# Antibody Fv variants against a PRC-barrel domain-containing protein

The target is a PRC-barrel domain-containing protein from the TACK group.

Target sequence: MARKISELYEMQVYTSDGQYLGITEDFVFDDVEGKLAALVVSTGRRGEKRTIPYDAVKACKDIYIVQV

Starting Fv, numbered sequentially along each chain: VH: QVQLQQSGPRLVRPSQTLSLTCAISGDSVSRSRIIWSWIRQSPSRGLEWLGRTRYRSSWINDYAVSVKSRITVNPDTSRNQFTLQLNSVTPEDTALYYCARSPKPVKRGEGDDSEYWGQGTLVTVSS VL: QSALTQPASVSGSPGQSITISCTGTSSDINPDGGFNWYQQHPDKAPKVLLYGDSKRESGVSSRFSGSKSGNTASLTISGLQAEDQADYHCSSATKNGQVVFGGGTKLTVL

Here is the predicted structure of the unmutated complex.
């Protein structure tokens, strides 16, 4: 299912066991394979962030679910 | 560098509307993940949060219960500012008014931590 | 009337440590809200020192530290200096999303 990248910013990110990680801030695109390589998650109020490999994403509807 | 410059009248008569403006430089009022707030300070009540505005696909406002019936916070993207309107003022509204910016929380339930403040505007409500 | 209770004043001598408490009620304060601390010198706007109970704002001395136990947040200032003489305010969030401040604490450095 195709979605614009603009729709994927500011989405809540949870682990598969229900831990809240933060919100999507940015994405890493692999221009050789033409797909998202990573999810950049803002985890704190002062620019703290975590980069999660996109193969860890288990679901993306109204929120992201990642297995980390 | 983010700066908040306040303007507005310093004397307002009872029953009138207090209007203050906070002009923003070094940032955009519509920037995602940012909260724009009004806070006042008086000797009798100390610091008192009045309300805030933030943008997420549309403008979302939250107001302090004590002033909810009288307050409006209006963002203005074309002028890159936000305003406070407080209706039907009484002498108890005499205070030093601040605008402030805080980052939007990443965890539910977190309070605002105002990292940038305007210079303050002392507003006297008197006949 | 403040939803957060702080002592009205605290005093200390240069080089000592002091602690300022901030207590909210469990019925009003969101347990996930965190506590923020502001320093305010005369005729100046408040300046954030700590956020999220214990995280220091950039540029704030490590002499300032924070903790929370239950509904009580604490600001500790070690190695007290004359420039620390100011008003200190705590802030948090209520369960209905209101932002609240304590009544403030005047710190005197003797």
């Amino acid at each position: 299912m195709a979605r614009k990248i603009s729709e994927l910013y500011e989405m809540q990110v949870y682990t598969s066991d229900g831990q809240y990680l933060g919100i999507t801030e940015d994405f890493v695109f692999d221009d050789v394979e033409g797909k998202l390589a990573a999810l950049v998650v803002s985890t704190g109020r002062r620019g703290e962030k975590r980069t999660i490999p996109y193969d860890a994403v288990k679901a993306c509807k109204d929120i992201y679910i990642v297995q980390v | 560098q983010v700066q908040l410059q306040q303007s507005g009248p310093r004397l307002v008569r009872p029953s009138q509307t207090l209007s203050l403006t906070c002009a923003i430089s070094g940032d955009s009022v519509s920037r995602s993940r940012i909260i724009w707030s009004w806070i006042r300070q008086s000797p009798s009540r100390g610091l008192e949060w009045l309300g805030r505005t933030r943008y997420r696909s549309s403008w979302i406002n939250d107001y302090a219960v004590s002033v909810k019936s009288r307050i409006t916070v209006n963002p203005d993207t074309s002028r890159n500012q936000f305003t406070l309107q407080l209706n039907s003022v009484t002498p108890e509204d005499t205070a030093l008014y601040y605008c402030a910016r805080s980052p939007k929380p990443v965890k539910r339930g977190e309070g605002d931590d105002s990292e940038y403040w305007g210079q303050g505007t002392l507003v006297t409500v008197s006949s | 009337q403040s939803a957060l209770t702080q002592p009205a004043s605290v005093s200390g001598s240069p080089g000592q440590s002091i602690t300022i408490s901030c207590t909210g009620t469990s019925s009003d304060i969101n347990p996930d809200g965190g506590f923020n601390w502001y320093q305010q010198h005369p005729d100046k706007a408040p300046k954030v020192l700590l956020y999220g109970d214990s995280k220091r704002e950039s540029g704030v001395s490590s002499r300032f530290s924070g903790s929370k136990s239950g509904n009580t947040a604490s600001l500790t200032i070690s190695g007290l200096q004359a420039e620390d003489q100011a008003d200190y305010h705590c802030s948090s969030a209520t369960k209905n999303g209101q932002v609240v401040f304590g009544g403030g604490t005047k710190l005197t450095v003797l």

All structures and binding effects described here are inferred by computation, not observed in experiments.

## Design 1

Binding is evaluated for heavy R108Y + D113W, which is predicted to hurt it severely. In the starting design, the first parent, heavy Asp113 forms salt bridges with target Arg45 and Arg46, while heavy Arg108 only grazes target Gln12. The variant cannot be placed reliably, so its contacts are unknown. Trading a carboxylate for a bulky, neutral indole beside two arginines is the likelier cause.

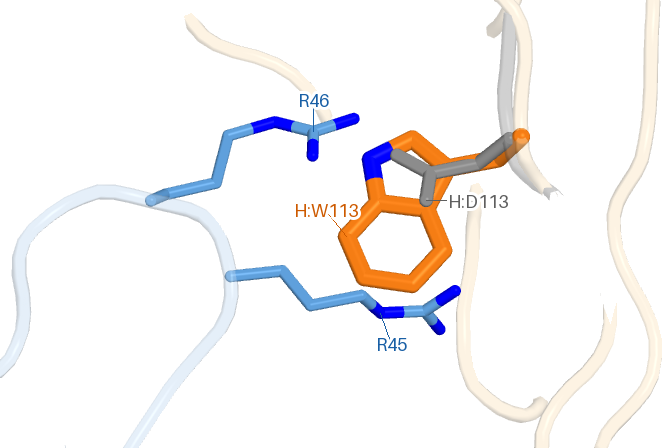
Heavy D113W overlaid on the parent's pose, with the old side chain gray, the new one orange, and target Arg45 and Arg46 blue. Throughout, dashed lines are the polar contacts of just the one model drawn; a bond that most other predictions lack is treated as absent in the text.

## Design 2

In the model, the heavy P105E + D113N variant seems to bind far less strongly than the parent. Heavy Pro105 makes only marginal contact with target Arg45, and the variant has no dependable pose. Asparagine keeps the size of heavy Asp113 but drops its charge, which may weaken the hold on both target arginines. Losing the proline could also loosen CDR-H3.

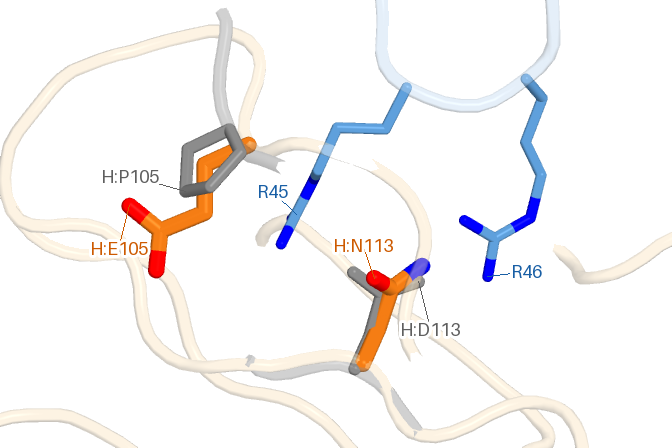
Heavy D113N and P105E overlaid on the parent's pose, near target Arg45 and Arg46.

## Design 3

The complex with the heavy R33M + R56K variant is predicted to be tighter than the parent's. In CDR-H1, heavy Arg33 rests only against target Ile23, whereas Met33 also reaches Glu10 and Glu25. In CDR-H2, heavy Lys56 lies against target Glu10, which the arginine hardly reached. Heavy Lys104 and Val106 gain contacts with target Ile23 and Gly22, respectively. A flexible, nonpolar methionine plausibly fits better around the isoleucine, though either replacement could be responsible. This design becomes the parent.

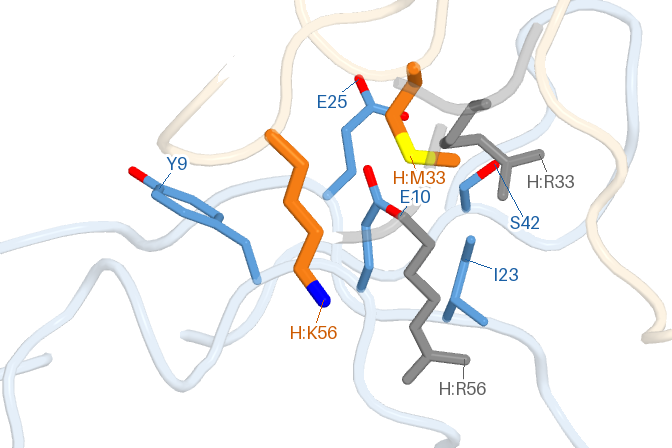
Heavy R33M and R56K with target Tyr9, Glu10, Ile23, Glu25 and Ser42.

## Design 4

The heavy S57R + light G52F variant is expected to lose affinity. Both positions remain peripheral: heavy Arg57 brushes target Glu7 as well as Ser6, and light Phe52, like the glycine, only skims target Arg45. That arginine gains contact with heavy Val106 but loses it with light Tyr51, suggesting that the added ring disturbs its neighbour.

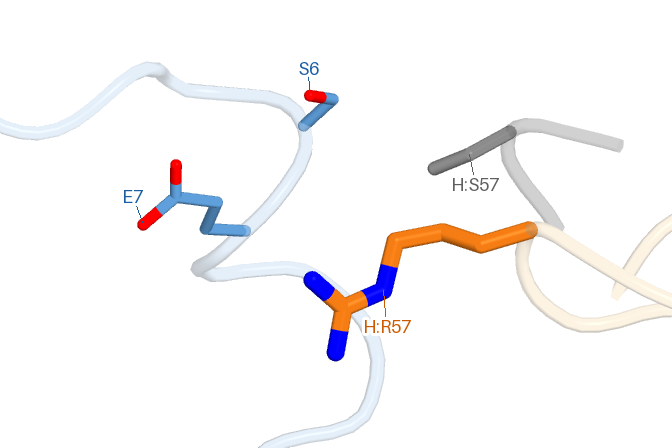
Heavy S57R beside target Ser6 and Glu7.

## Design 5

Evaluation of heavy S32R + G111A predicts a large benefit to binding. Heavy Ser32 scarcely reaches target Glu25. The longer Arg32 lies against target Tyr9, hydrogen-bonds to the Glu25 backbone and forms a salt bridge with Asp26. Heavy Ala111 keeps the glycine's backbone hydrogen bond to target Arg45. The new arginine contacts probably explain the gain, although alanine may also steady CDR-H3. Both replacements are carried forward.

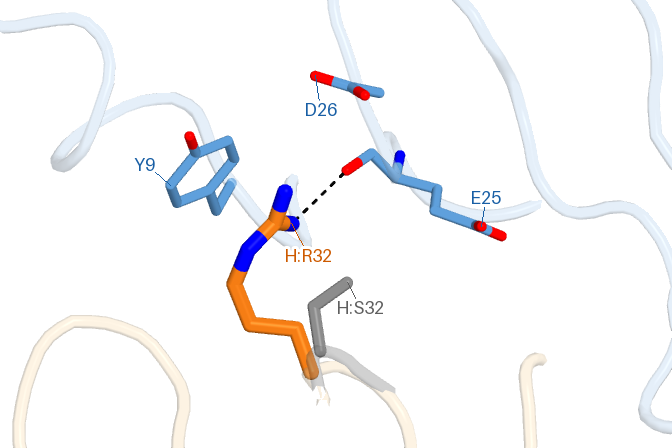
Heavy S32R with target Tyr9, Glu25 and Asp26.

## Design 6

The heavy M33S + light Y51Q variant appears, by computation, to bind much more weakly than the parent. No reliable pose emerges. In the parent, heavy Met33 covers target Glu10, Ile23 and Glu25, and the framework residue light Tyr51 supports target Arg45 and Arg46. Smaller polar side chains probably give up packing at both patches.

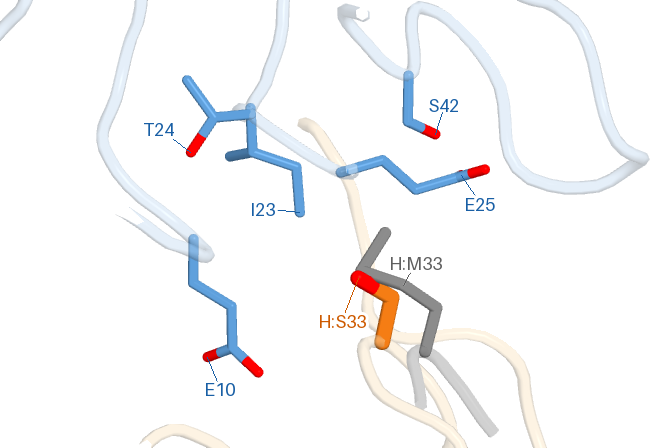
Heavy M33S among target Glu10, Ile23, Thr24, Glu25 and Ser42.

## Design 7

The modelled complex with heavy K56Y + light N36G is far looser than the parent's. Heavy Tyr56 keeps the lysine's packing against target Tyr9 and Glu10 and adds a hydrogen bond to the Tyr9 backbone, while heavy Lys104 gains a salt bridge to Glu10. However, heavy Arg32 loses its bonds to target Glu25 and Asp26, and light Gly36 lacks the asparagine's faint contact with target Arg45. The local gains seem to come at the cost of more valuable bonds nearby.

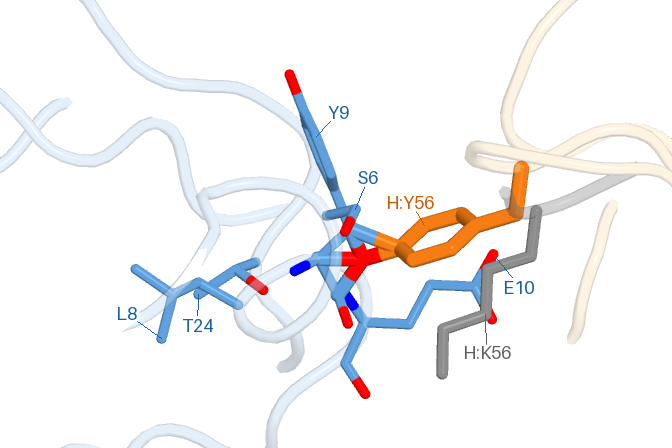
Heavy K56Y with target Ser6, Leu8, Tyr9, Glu10 and Thr24.

## Design 8

The heavy V106T + E110G variant is predicted to lose much of its affinity. In the parent, heavy Val106 sits against target Ser42, Thr43 and Gly44 and makes a backbone hydrogen bond to Tyr20, while heavy Glu110 forms a salt bridge with target Arg45. The variant's placement is uncertain. Threonine preserves valine's shape, so glycine, which removes a charge and adds flexibility, looks the more disruptive replacement.

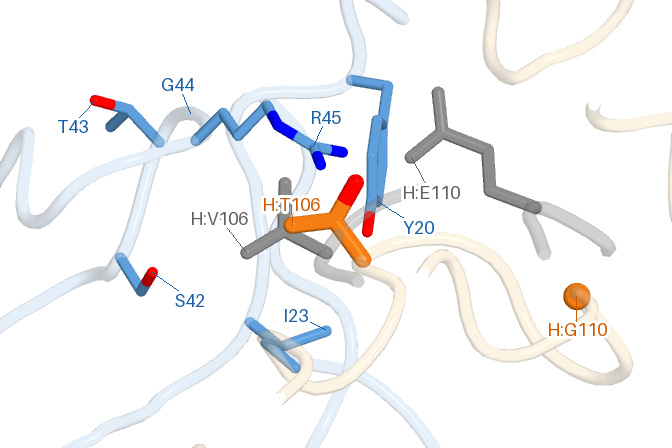
Heavy V106T and E110G with target Tyr20, Ile23 and Ser42 through Arg45.

## Design 9

Binding is computed for heavy R108P + S114F, which helps it. Heavy Pro108 settles against target Tyr20, where the arginine offered only a glancing contact with Gln12. Heavy position 114 has no lasting target contact as serine or phenylalanine. Proline rings pair well with aromatic side chains and restrict loop motion, making this the more visible explanation, but neither replacement is tested alone. This design becomes the parent.

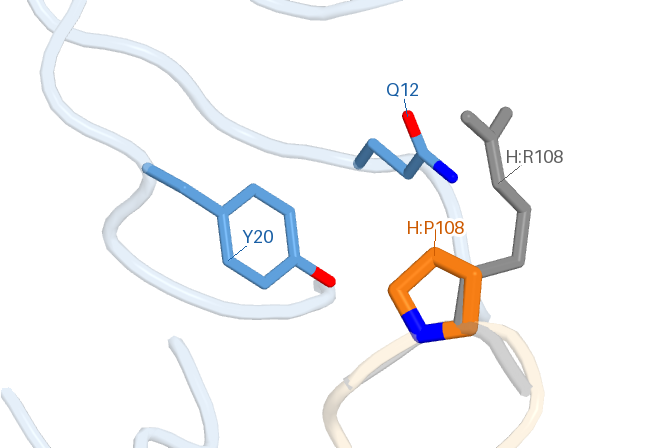
Heavy R108P with target Gln12 and Tyr20.

## Design 10

The prediction suggests that heavy M33W + V106S binds far less strongly than the parent. Heavy Trp33 contacts and hydrogen-bonds to target Glu10 but gives up Ile23 and Glu25. Heavy Ser106 keeps the backbone bond to target Tyr20, yet its packing shrinks to Gly44. Heavy Arg32 and Arg54 lose their bonds to target Glu25 and Glu10, respectively, although heavy Glu110 gains a salt bridge to Arg45. Tryptophan may be too bulky for its site and serine too small.

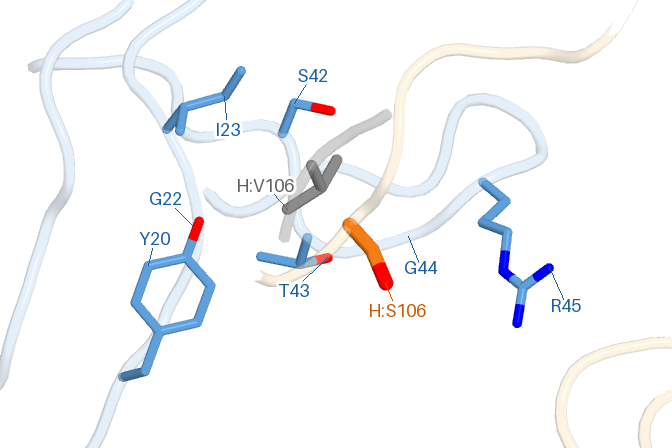
Heavy V106S with target Tyr20, Gly22, Ile23 and Ser42 through Arg45.

## Design 11

The complex with heavy R32L + V106Y is predicted to hold much less tightly than the parent's. Heavy Leu32 loses all the arginine's contacts with target Tyr9, Glu25 and Asp26, as might be expected of a shorter, nonpolar side chain. Heavy Tyr106 keeps its backbone bond but leaves target Gly22 and Ser42 and reaches Arg45. New salt bridges from heavy Glu110 and Glu115 to target Arg45 and Arg46 apparently cannot compensate.

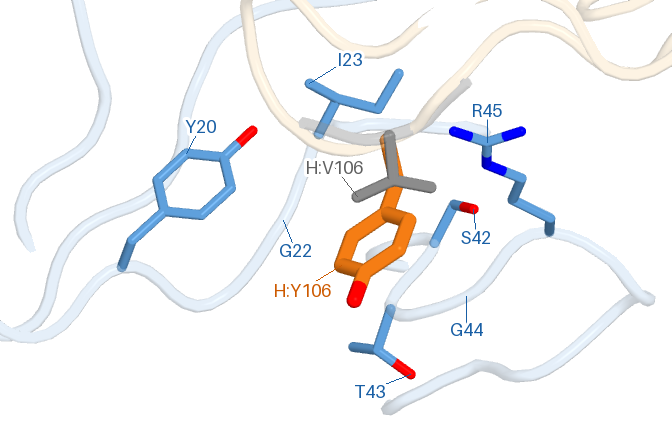
Heavy V106Y beside target Tyr20, Gly22, Ile23 and Ser42 through Arg45.

## Design 12

The heavy K104L + E110G variant is expected to lose affinity sharply. Heavy Leu104 retains the lysine's contact with target Glu10 but not Ile23. Heavy Glu110 only brushes target Arg45 in this parent, and Gly110 has no stable contact. Heavy Ala111 also loses its backbone bond to Arg45, and light Tyr51 separates from target Arg46. As in design 8, glycine may let CDR-H3 slip out of shape.

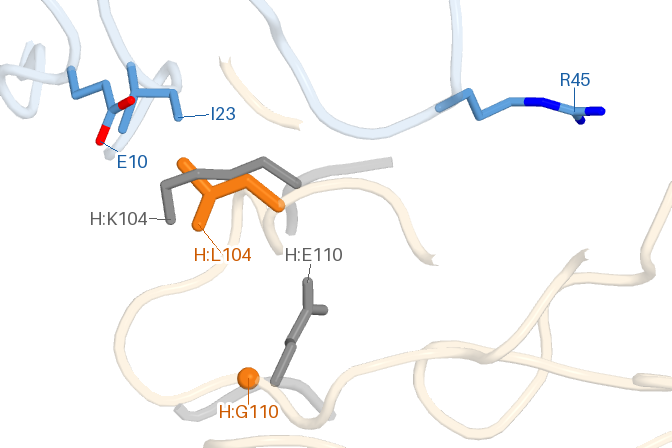
Heavy K104L and E110G with target Glu10, Ile23 and Arg45.

## Design 13

Binding is modelled for heavy R32K + K107L, which hurts it. Heavy Leu107 leans on target Tyr20 just as the lysine did. Heavy Lys32, however, merely grazes target Tyr9 and makes neither bond to Glu25 or Asp26, and heavy Lys56 also loses Tyr9. Positive charge alone seems a poor substitute for arginine's flat guanidinium group, which can donate several hydrogen bonds at once.

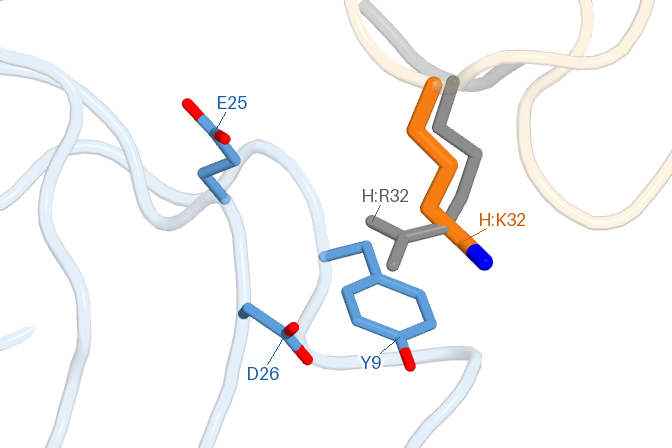
Heavy R32K with target Tyr9, Glu25 and Asp26.

## Design 14

By prediction, the heavy R32K + V106E variant seems to bind less strongly than the parent. Here heavy Lys32 keeps the salt bridge to target Asp26 but misses Tyr9 and Glu25. Heavy Glu106 retains its backbone bond while losing target Gly22 and Ser42, and heavy Lys56 again loses Tyr9. Extra CDR-H3 contacts with target Arg45 and Arg46 do not appear to repay these losses.

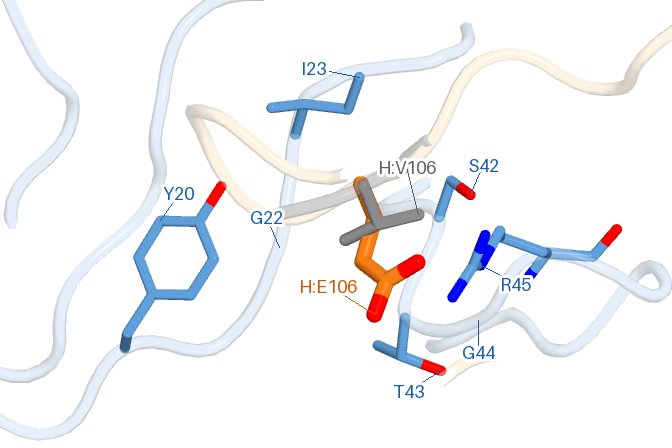
Heavy V106E near target Tyr20, Gly22, Ile23 and Ser42 through Arg45.

## Design 15

The computed complex with heavy V106T + light V99L is about as tight as the parent's. Heavy Thr106 reproduces the valine's contacts except with target Gly22, and light position 99 makes no persistent contact either way. Heavy Pro108 and Asp113 lose packing against target Tyr20 and Arg45, respectively, at little apparent cost. Threonine's similar branched shape probably explains the tolerance. The parent is retained.

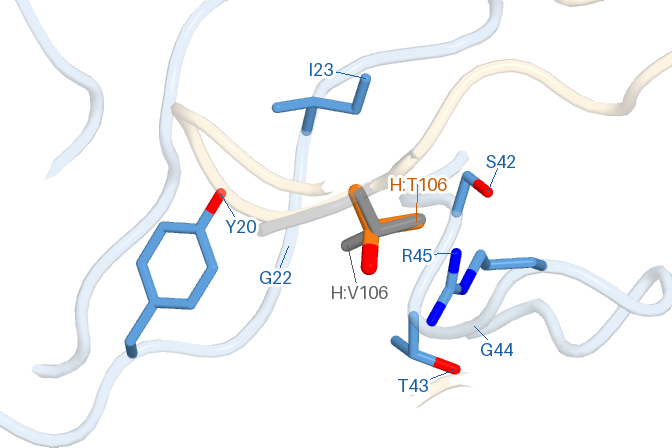
Heavy V106T with target Tyr20, Gly22, Ile23 and Ser42 through Arg45.

## Design 16

The heavy V106L + D113M variant is predicted to suffer a large loss of affinity. Heavy Leu106 keeps most of the valine's contacts, exchanging target Gly22 for Ile23, while heavy Pro108 loses target Tyr20. Heavy Met113 still touches target Arg45 but forms neither salt bridge, and a new one from heavy Glu115 to Arg46 brings no rescue. The missing charge at heavy 113 is the likeliest cause, consistent with designs 1 and 2.

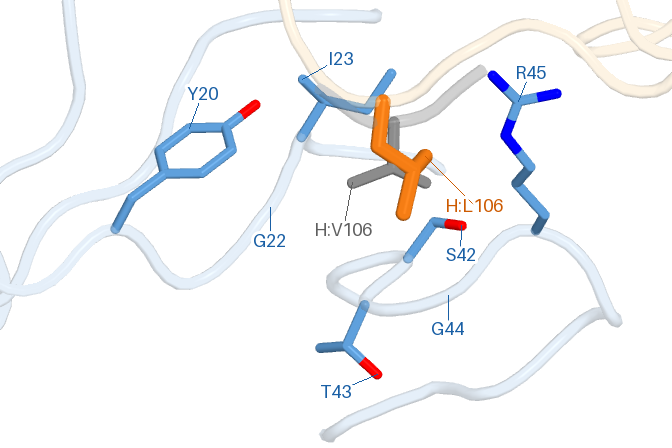
Heavy V106L among target Tyr20, Gly22, Ile23 and Ser42 through Arg45.

## Design 17

The heavy K104L + V106T variant is expected to keep roughly the parent's affinity. Heavy Leu104 loses target Ile23, heavy Thr106 loses Gly22, and heavy Asp113 loses its packing against Arg45. Meanwhile, heavy Glu110 and Glu115 gain salt bridges to target Arg45 and Arg46. Since these two replacements are tolerated together, E110G becomes the probable cause of the losses in designs 8 and 12. The parent is unchanged.

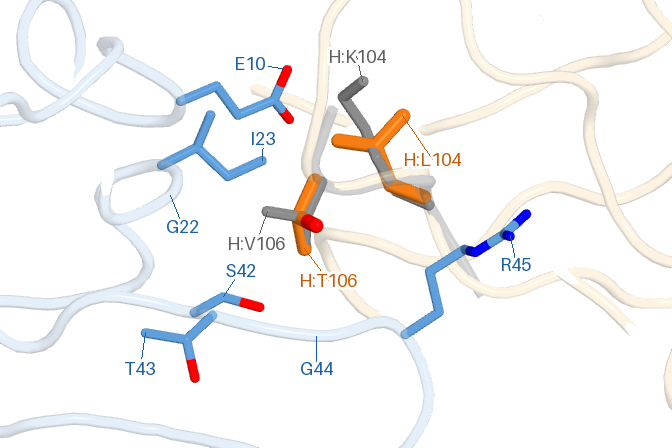
Heavy V106T and K104L with target Glu10, Gly22, Ile23 and Ser42 through Arg45.

## Final design and target preferences

Design 9 is the best overall, carrying heavy S32R + R33M + R56K + R108P + G111A + S114F. It ranks far above the start in predicted binding, and its interface is modelled with confidence.

Final sequence: VH: QVQLQQSGPRLVRPSQTLSLTCAISGDSVSRRMIIWSWIRQSPSRGLEWLGRTRYKSSWINDYAVSVKSRITVNPDTSRNQFTLQLNSVTPEDTALYYCARSPKPVKPGEADDFEYWGQGTLVTVSS VL: QSALTQPASVSGSPGQSITISCTGTSSDINPDGGFNWYQQHPDKAPKVLLYGDSKRESGVSSRFSGSKSGNTASLTISGLQAEDQADYHCSSATKNGQVVFGGGTKLTVL

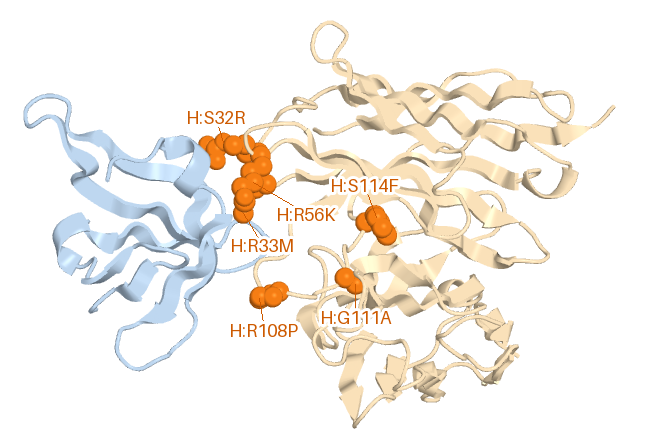
The whole final complex, with the target pale blue, the binder pale orange and side chains that differ from the start as orange spheres.

Because replacements come in pairs, individual preferences are inferred. Around target Tyr9, Glu10, Ile23, Glu25 and Asp26, the predictions favor arginine at heavy 32 and a flexible, nonpolar methionine at heavy 33, supported by basic heavy Arg54 and Lys56.

Along target Tyr20 and Ser42 through Gly44, they favor a compact, branched valine or threonine at heavy 106, with heavy Lys107 and Pro108 against the tyrosine. At target Arg45 and Arg46, they favor the negative charge of heavy Asp113, accompanied by light Glu57, the ring of light Tyr51 and a backbone hydrogen bond from heavy Ala111.

The predictions argue against neutralizing heavy Asp113, replacing heavy Arg32 even with lysine, putting a tiny or very bulky residue at heavy 33 or 106, or introducing glycine at heavy 110. In these models, new salt bridges elsewhere do not make up for losing the bonds of heavy Arg32 or Asp113.